The target was subunit IIB of a PTS sugar transporter from Actinomycetes, part of the system bacteria use to phosphorylate sugars as they import them. The binding site lay across several of its beta strands and the loops beside them, where exposed hydrophobic side chains sat next to arginines and other polar residues.

Target sequence: MAATTGRENPVARWSSREPPGVALSKAEQILAALGGDANVVDLEPCITRLRVEVSDAQLVDEQALKASGAFGVVRSGRIVQVIVGPEADNLAAELDSLR

The starting design was an 82-residue minibinder that met this site with its own strands: SNKYYKVIAFIFMYKDGSERREKKDEILTLEQIIELGVRILRENPDIVLLTIELQDGGKEIFIDVFRENGEVIVLQFEKVNQ

Every structure and every change in binding described here came from computation, and none was measured in a lab. Each candidate was made from the best design so far and compared with it.

## Candidate 1: Lys79Gly

The binder's Lys79, on strand 6, rested against Pro86 in a target loop. Swapping it for glycine tended to leave predicted binding alone, and the swap was not kept. Gly79 made no lasting contact and the binder shifted, so the lysine had probably contributed little.

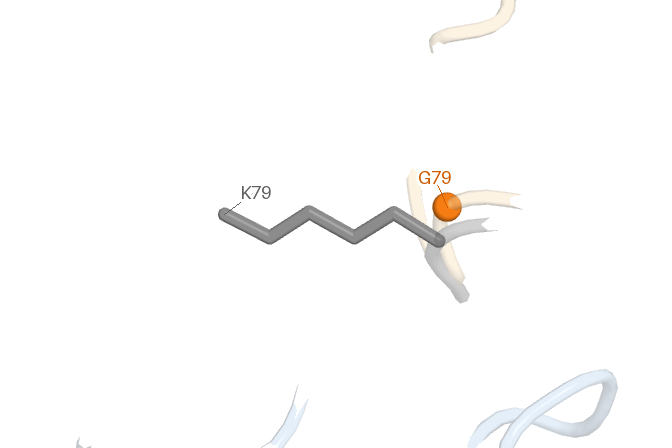
Lys79Gly, with the old binder laid onto the new pose, the old side chain gray and the new residue orange; target residues, blue in close-ups, are too distant to appear here. These views use one predicted model apiece and draw its polar contacts as dashes; the discussion ignores those that don't recur across predictions.

## Candidate 2: Met13Leu

Met13, on the binder's first strand, lay against the target's Arg49. With Met13Leu, the predicted affinity stayed about where it was, and methionine remained. The leucine leaned on the target's Gln81 instead, and a few contacts elsewhere disappeared, including a hydrogen bond from the binder's Gly17 backbone to the target's Arg51. A hydrophobic side chain of similar size seemed to be an even trade.

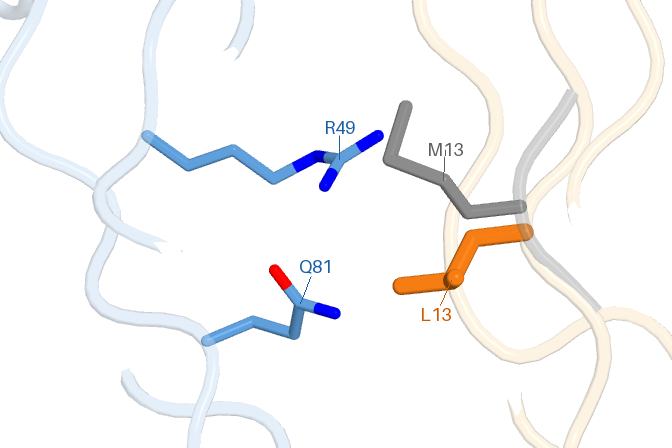
Met13Leu, beside the target's Arg49 and Gln81.

## Candidate 3: Asp64Ile

On binder strand 5, Asp64 hydrogen-bonded to the target's Thr48 and touched its Ile83. In a word, the prediction for Asp64Ile was worse. The isoleucine only grazed those two residues, and the binder's Met13, Thr51 and Phe66 each lost a contact. An isoleucine side chain cannot accept a hydrogen bond, and the bond to Thr48 may have helped hold the surrounding interface in place.

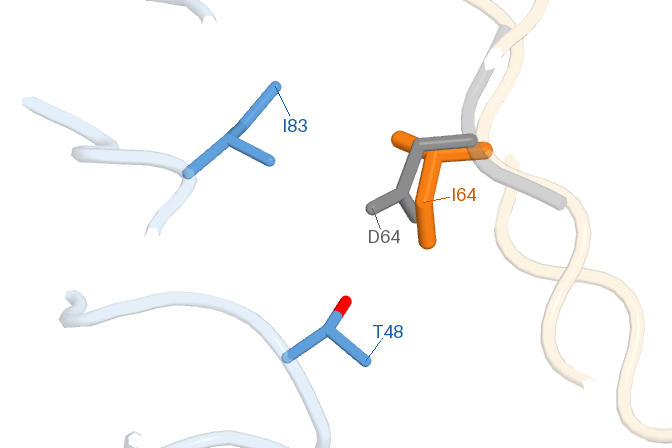
Asp64Ile, with the target's Thr48 and Ile83.

## Candidate 4: Phe66Tyr

Further along strand 5, the binder's Phe66 covered Gly72, Val74 and Ile83 on the target's strands. The Phe66Tyr variant was predicted to bind more strongly, and it became the best design so far.

The tyrosine stayed on Val74 and Ile83 but left Gly72 as the binder shifted. Tyrosine keeps the flat ring that suits a hydrophobic patch and adds a hydroxyl, but no hydrogen bond to the target appeared, so the contacts did not explain the gain.

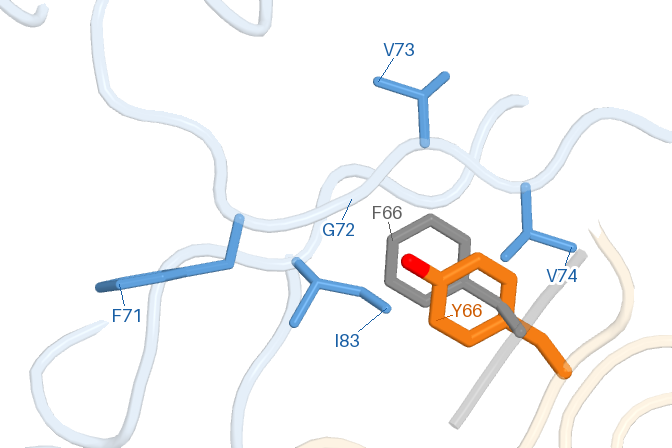
Phe66Tyr, with the target's Phe71, Gly72, Val73, Val74 and Ile83.

## Candidate 5: Met13Ser

This swap put a small, polar serine in place of the binder's Met13, which still lay against the target's Arg49. It worsened predicted binding greatly and was dropped. The binder docked differently, with Ser13 hydrogen-bonded to the backbone of the target's Phe71. In this particular design, losing methionine's bulk may have left the original arrangement too poorly supported.

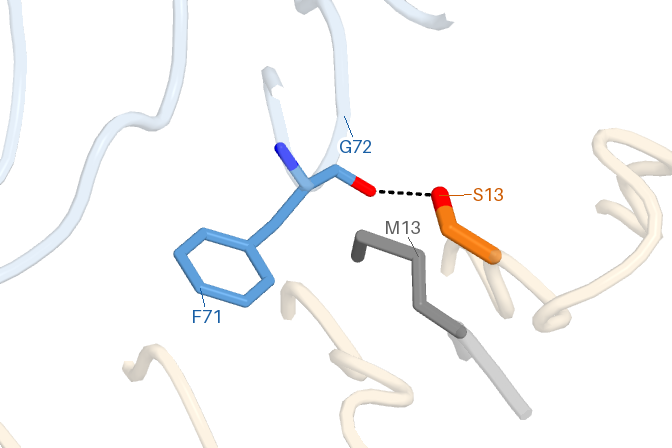
Met13Ser near the target's Phe71 and Gly72, with the old binder laid onto the new pose.

## Candidate 6: Glu68Leu and Phe77Tyr

The binder's Glu68, on strand 5, formed a salt bridge with the target's Lys66 while sitting near its like-charged Glu62. Phe77, on binder strand 6, nestled among the target's Thr48, Phe71, Ile83, Gly85 and Pro86. With Glu68Leu and Phe77Tyr together, the predicted affinity fell sharply.

The binder could no longer be placed reliably on the target. Removing a salt bridge could have hurt, as could pushing a hydroxyl into a largely nonpolar pocket, but this candidate could not separate the two.

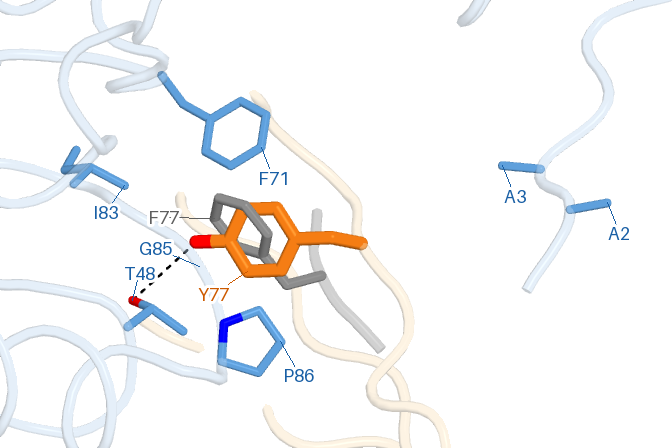
Phe77Tyr, with target residues including Thr48, Phe71, Ile83, Gly85 and Pro86.

## Candidate 7: Phe77Trp and Lys79Ile

Both swaps fell on binder strand 6, where Phe77 filled that pocket and Lys79 touched the target's Pro86. The computed verdict, in short, was much worse.

Trp77 reached the same target residues as phenylalanine had, Ile79 still met Pro86, and the binder's Tyr66 even picked up the target's Gly72, so the contacts offered no clear explanation. Tryptophan may have been too large to sit comfortably, though the isoleucine could also have been responsible.

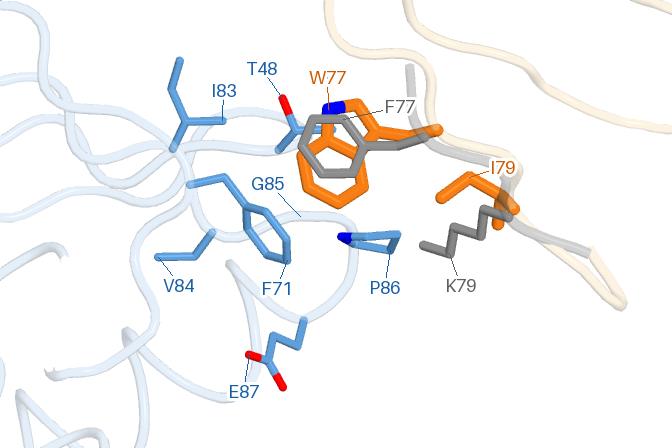
Phe77Trp and Lys79Ile, with the target's Thr48, Phe71 and the stretch from Ile83 to Glu87.

## Candidate 8: Phe62Lys

Phe62, on binder strand 5, pressed against Ile47 and Thr48 in a target loop. The Phe62Lys variant was expected to bind far less strongly. The binder took up a different position, with the lysine hydrogen-bonded to the target's Gln81 and close to its Arg49 and Arg51. A positive charge was probably a poor replacement for a hydrophobic contact, especially on a surface already carrying arginines.

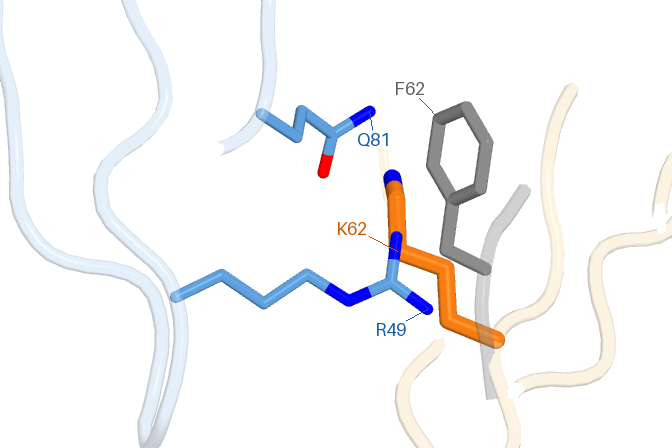
Phe62Lys beside the target's Arg49 and Gln81, with the old binder laid onto the new pose.

## Candidate 9: Glu71Arg and Phe77Tyr

The binder's Glu71, on strand 6, formed a salt bridge with the target's Arg7, while Phe77 occupied its pocket by the target's Phe71 and Ile83. Swapping them for arginine and tyrosine worsened modelled binding by a wide margin.

Arg71 found no stable partner. Tyr77 stayed in the pocket but lost touch with Ile83, as did the binder's Asp64 and Leu75. Both candidates carrying Tyr77 had now fared badly, which cast suspicion on the hydroxyl, although each had also given up a salt bridge.

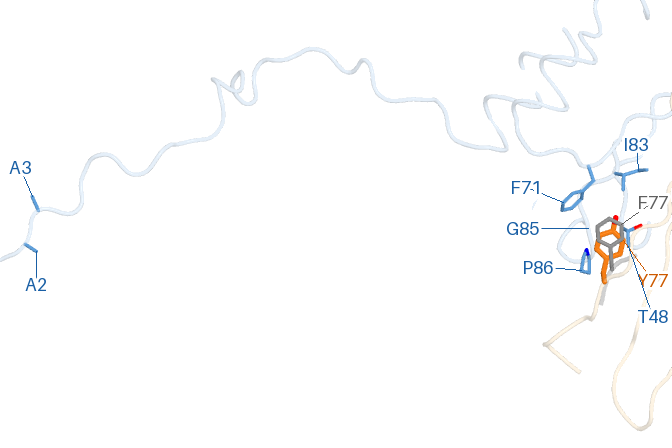
Phe77Tyr, shown among target residues including Thr48, Phe71, Ile83 and Pro86.

## Candidate 10: Met13Phe and Tyr66Phe

The binder's Met13 touched the target's Arg49, and its Tyr66 covered the target's Val74 and Ile83. With phenylalanine at both positions, the computed affinity fell.

Phe13 lay against Arg49 and Gln81, and Phe66 regained Gly72. The binder also shifted, parting its Leu49 from the target's Gln81 and its Asp64 from Ile83. Undoing the earlier tyrosine gain might have been enough to cause the loss, so the effect of Phe13 remained unclear.

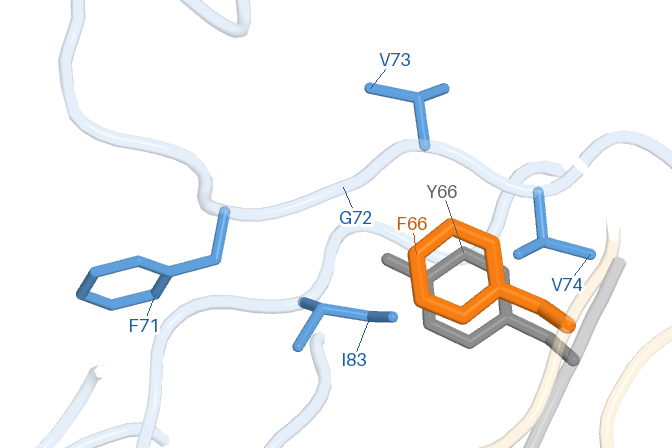
Tyr66Phe, with the target's Phe71 through Val74 and Ile83.

## Candidate 11: Met13Ser and Phe62Val

Two binder side chains shrank at once: Met13, which lay on the target's Arg49, and Phe62, which lay on its Ile47 and Thr48. Summed up briefly, the prediction was far better. Both swaps joined Tyr66 in the best design so far.

Ser13 hydrogen-bonded to the target's Gln81, and Val62 kept the contacts with Ile47 and Thr48. The binder's Glu53 now reached Ile47 too, and a backbone hydrogen bond to the target's Ser76 passed from the binder's Lys15 to Tyr14.

Met13Ser alone had been very damaging in the same parent design, so its effect depended on position 62. Perhaps valine, compact and well suited to strands, let the binder settle where the short serine could reach Gln81. Valine was never tried alone, so the credit went to the pair.

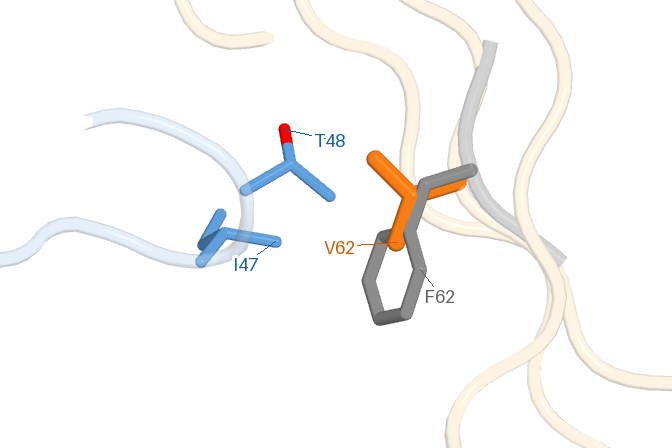
Phe62Val, with the target's Ile47 and Thr48.

## Candidate 12: Asp64Ser

The binder's Asp64 still hydrogen-bonded to the target's Thr48 and touched its Ile83. Trading it for serine weakened predicted binding severely, leaving no dependable placement for the binder. Serine can form hydrogen bonds, but it is shorter and uncharged. Since isoleucine had also lost ground here, the position seemed to need aspartate's reach, its charge or both.

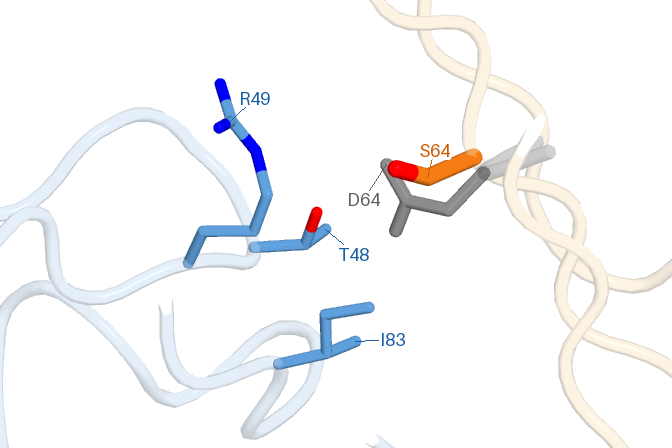
Asp64Ser, with the target's Thr48, Arg49 and Ile83.

## Candidate 13: Ser13Gln

The binder's new Ser13 held a hydrogen bond to the target's Gln81. With Ser13Gln, the modelled affinity dropped steeply.

Glutamine kept that bond, but its surroundings rearranged. The target's Arg49 switched its salt bridge from the binder's Glu19 to Asp64, and the backbone bond to the target's Ser76 returned to Lys15. The longer side chain probably disturbed the fit that Ser13 and Val62 had allowed together.

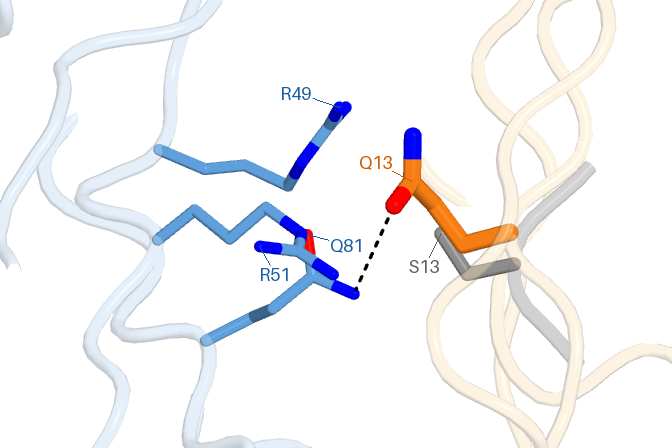
Ser13Gln, with the target's Arg49, Arg51 and Gln81.

## Candidate 14: Thr51Glu

Thr51, on binder strand 4, hydrogen-bonded to the target's Arg49. The Thr51Glu variant was predicted to bind much more weakly, and its position on the target was uncertain. A glutamate beside an arginine looks attractive on paper, but it may have been too long for the space, or brought too much negative charge near the binder's own Glu53 and Asp64.

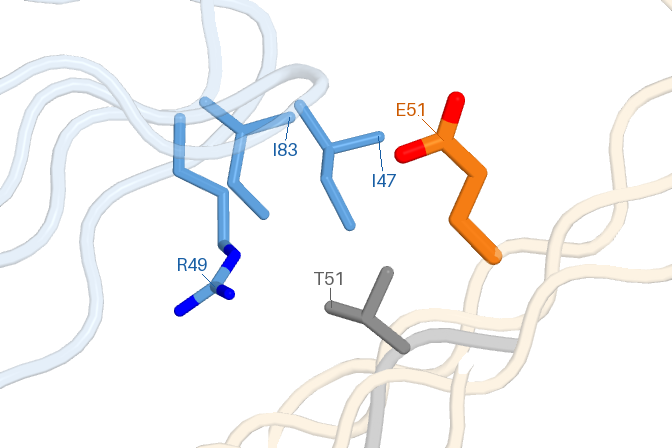
Thr51Glu laid onto the earlier design's pose, with the target's Ile47, Arg49 and Ile83.

## Candidate 15: Ile11Gln and Gly17Tyr

Ile11, on binder strand 1, touched the target's Ile47, and Gly17, on strand 2, bonded through its backbone to the target's Arg51. The short version of the prediction for Ile11Gln with Gly17Tyr was far worse. No trustworthy arrangement of the complex emerged. Glutamine may have weakened a hydrophobic contact, or tyrosine may have crowded a close backbone approach, and neither was tested separately.

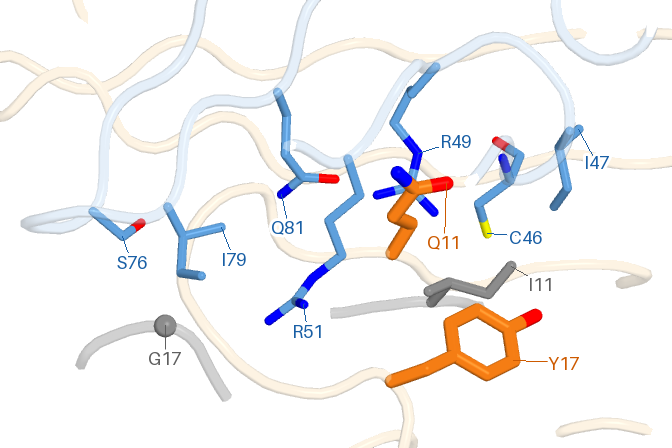
Gly17Tyr and Ile11Gln laid onto the earlier design's pose, with target residues including Ile47, Arg49, Arg51 and Ser76.

## Candidate 16: Ile27Thr and Tyr66Phe

Ile27, on binder strand 3, had no consistent contact with the target, while Tyr66 lay on the target's Val74 and Ile83. The variant with Ile27Thr and Tyr66Phe was expected to bind about as strongly, and neither swap was kept.

Thr27 likewise found no partner, Phe66 added the target's Gly72, and the binder's Leu49 lost the target's Gln81. The tyrosine hydroxyl apparently mattered less in this design, unless the threonine had offset its loss.

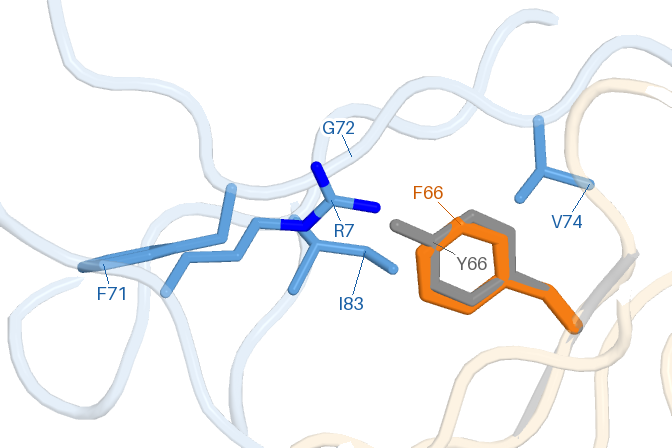
Tyr66Phe near the target's Arg7, Phe71, Gly72, Val74 and Ile83, with the old binder laid onto the new pose.

## Candidate 17: Lys79Phe

By now the binder's Lys79 only brushed the target's Pro86. Replacing it with phenylalanine improved predicted binding, and the swap was kept. The ring reached the target's Ile47 and Thr48 as well as Pro86, spanning two loops. Glycine here had earlier made little difference, so the gain probably came from the added packing more than from removing the lysine.

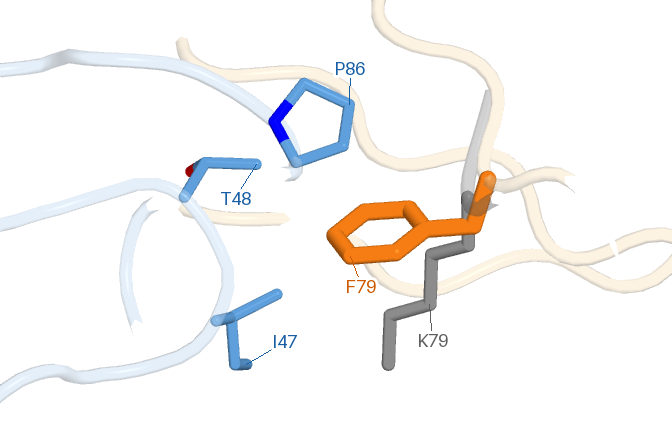
Lys79Phe, with the target's Ile47, Thr48 and Pro86.

## What this target wants from a binder

Candidate 17 was the best design overall. It carried Met13Ser, Phe62Val, Phe66Tyr and Lys79Phe, and was predicted to bind far better than the starting design, with a confidently modelled interface.

Final sequence: SNKYYKVIAFIFSYKDGSERREKKDEILTLEQIIELGVRILRENPDIVLLTIELQDGGKEIVIDVYRENGEVIVLQFEFVNQ

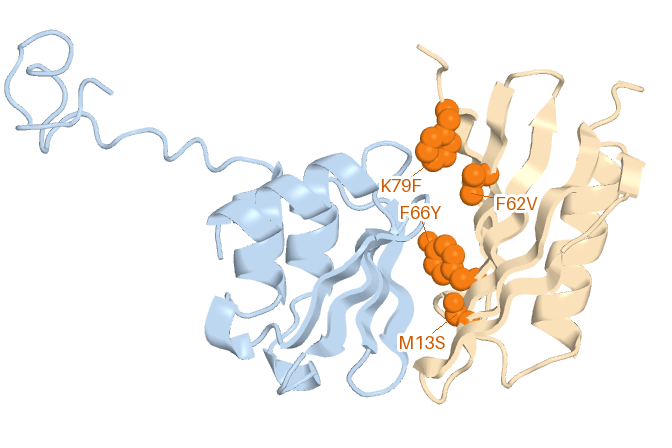
The whole final complex, with the target pale blue, the binder pale orange and the side chains that differ from the start as orange spheres.

The predictions favored a sheet that laid hydrophobic side chains across the target's strands and loops. Aromatic rings suited binder position 66, over the target's Val74 and Ile83, position 77, in the pocket by its Phe71, and position 79, between its Ile47 and Pro86. The binder's Ile11, Val48, Leu49 and Leu75 filled out that surface. A compact valine at 62 and a small serine at 13 were favored as a pair.

The favored polar contacts were specific: the binder's Asp64 to the target's Thr48, Thr51 to Arg49, and Ser13 to Gln81. The binder's Glu19 and Glu68 met the target's positive charges, and the backbones of Tyr14 and Gly17 added hydrogen bonds, though none of these four was tested alone.

The predictions argued against replacing Asp64, putting lysine at 62, or lengthening Ser13 to glutamine or Thr51 to glutamate. Less certainly, because the swaps came in pairs, they also argued against enlarging Phe77, giving up salt bridges, making position 11 polar or adding bulk at 17.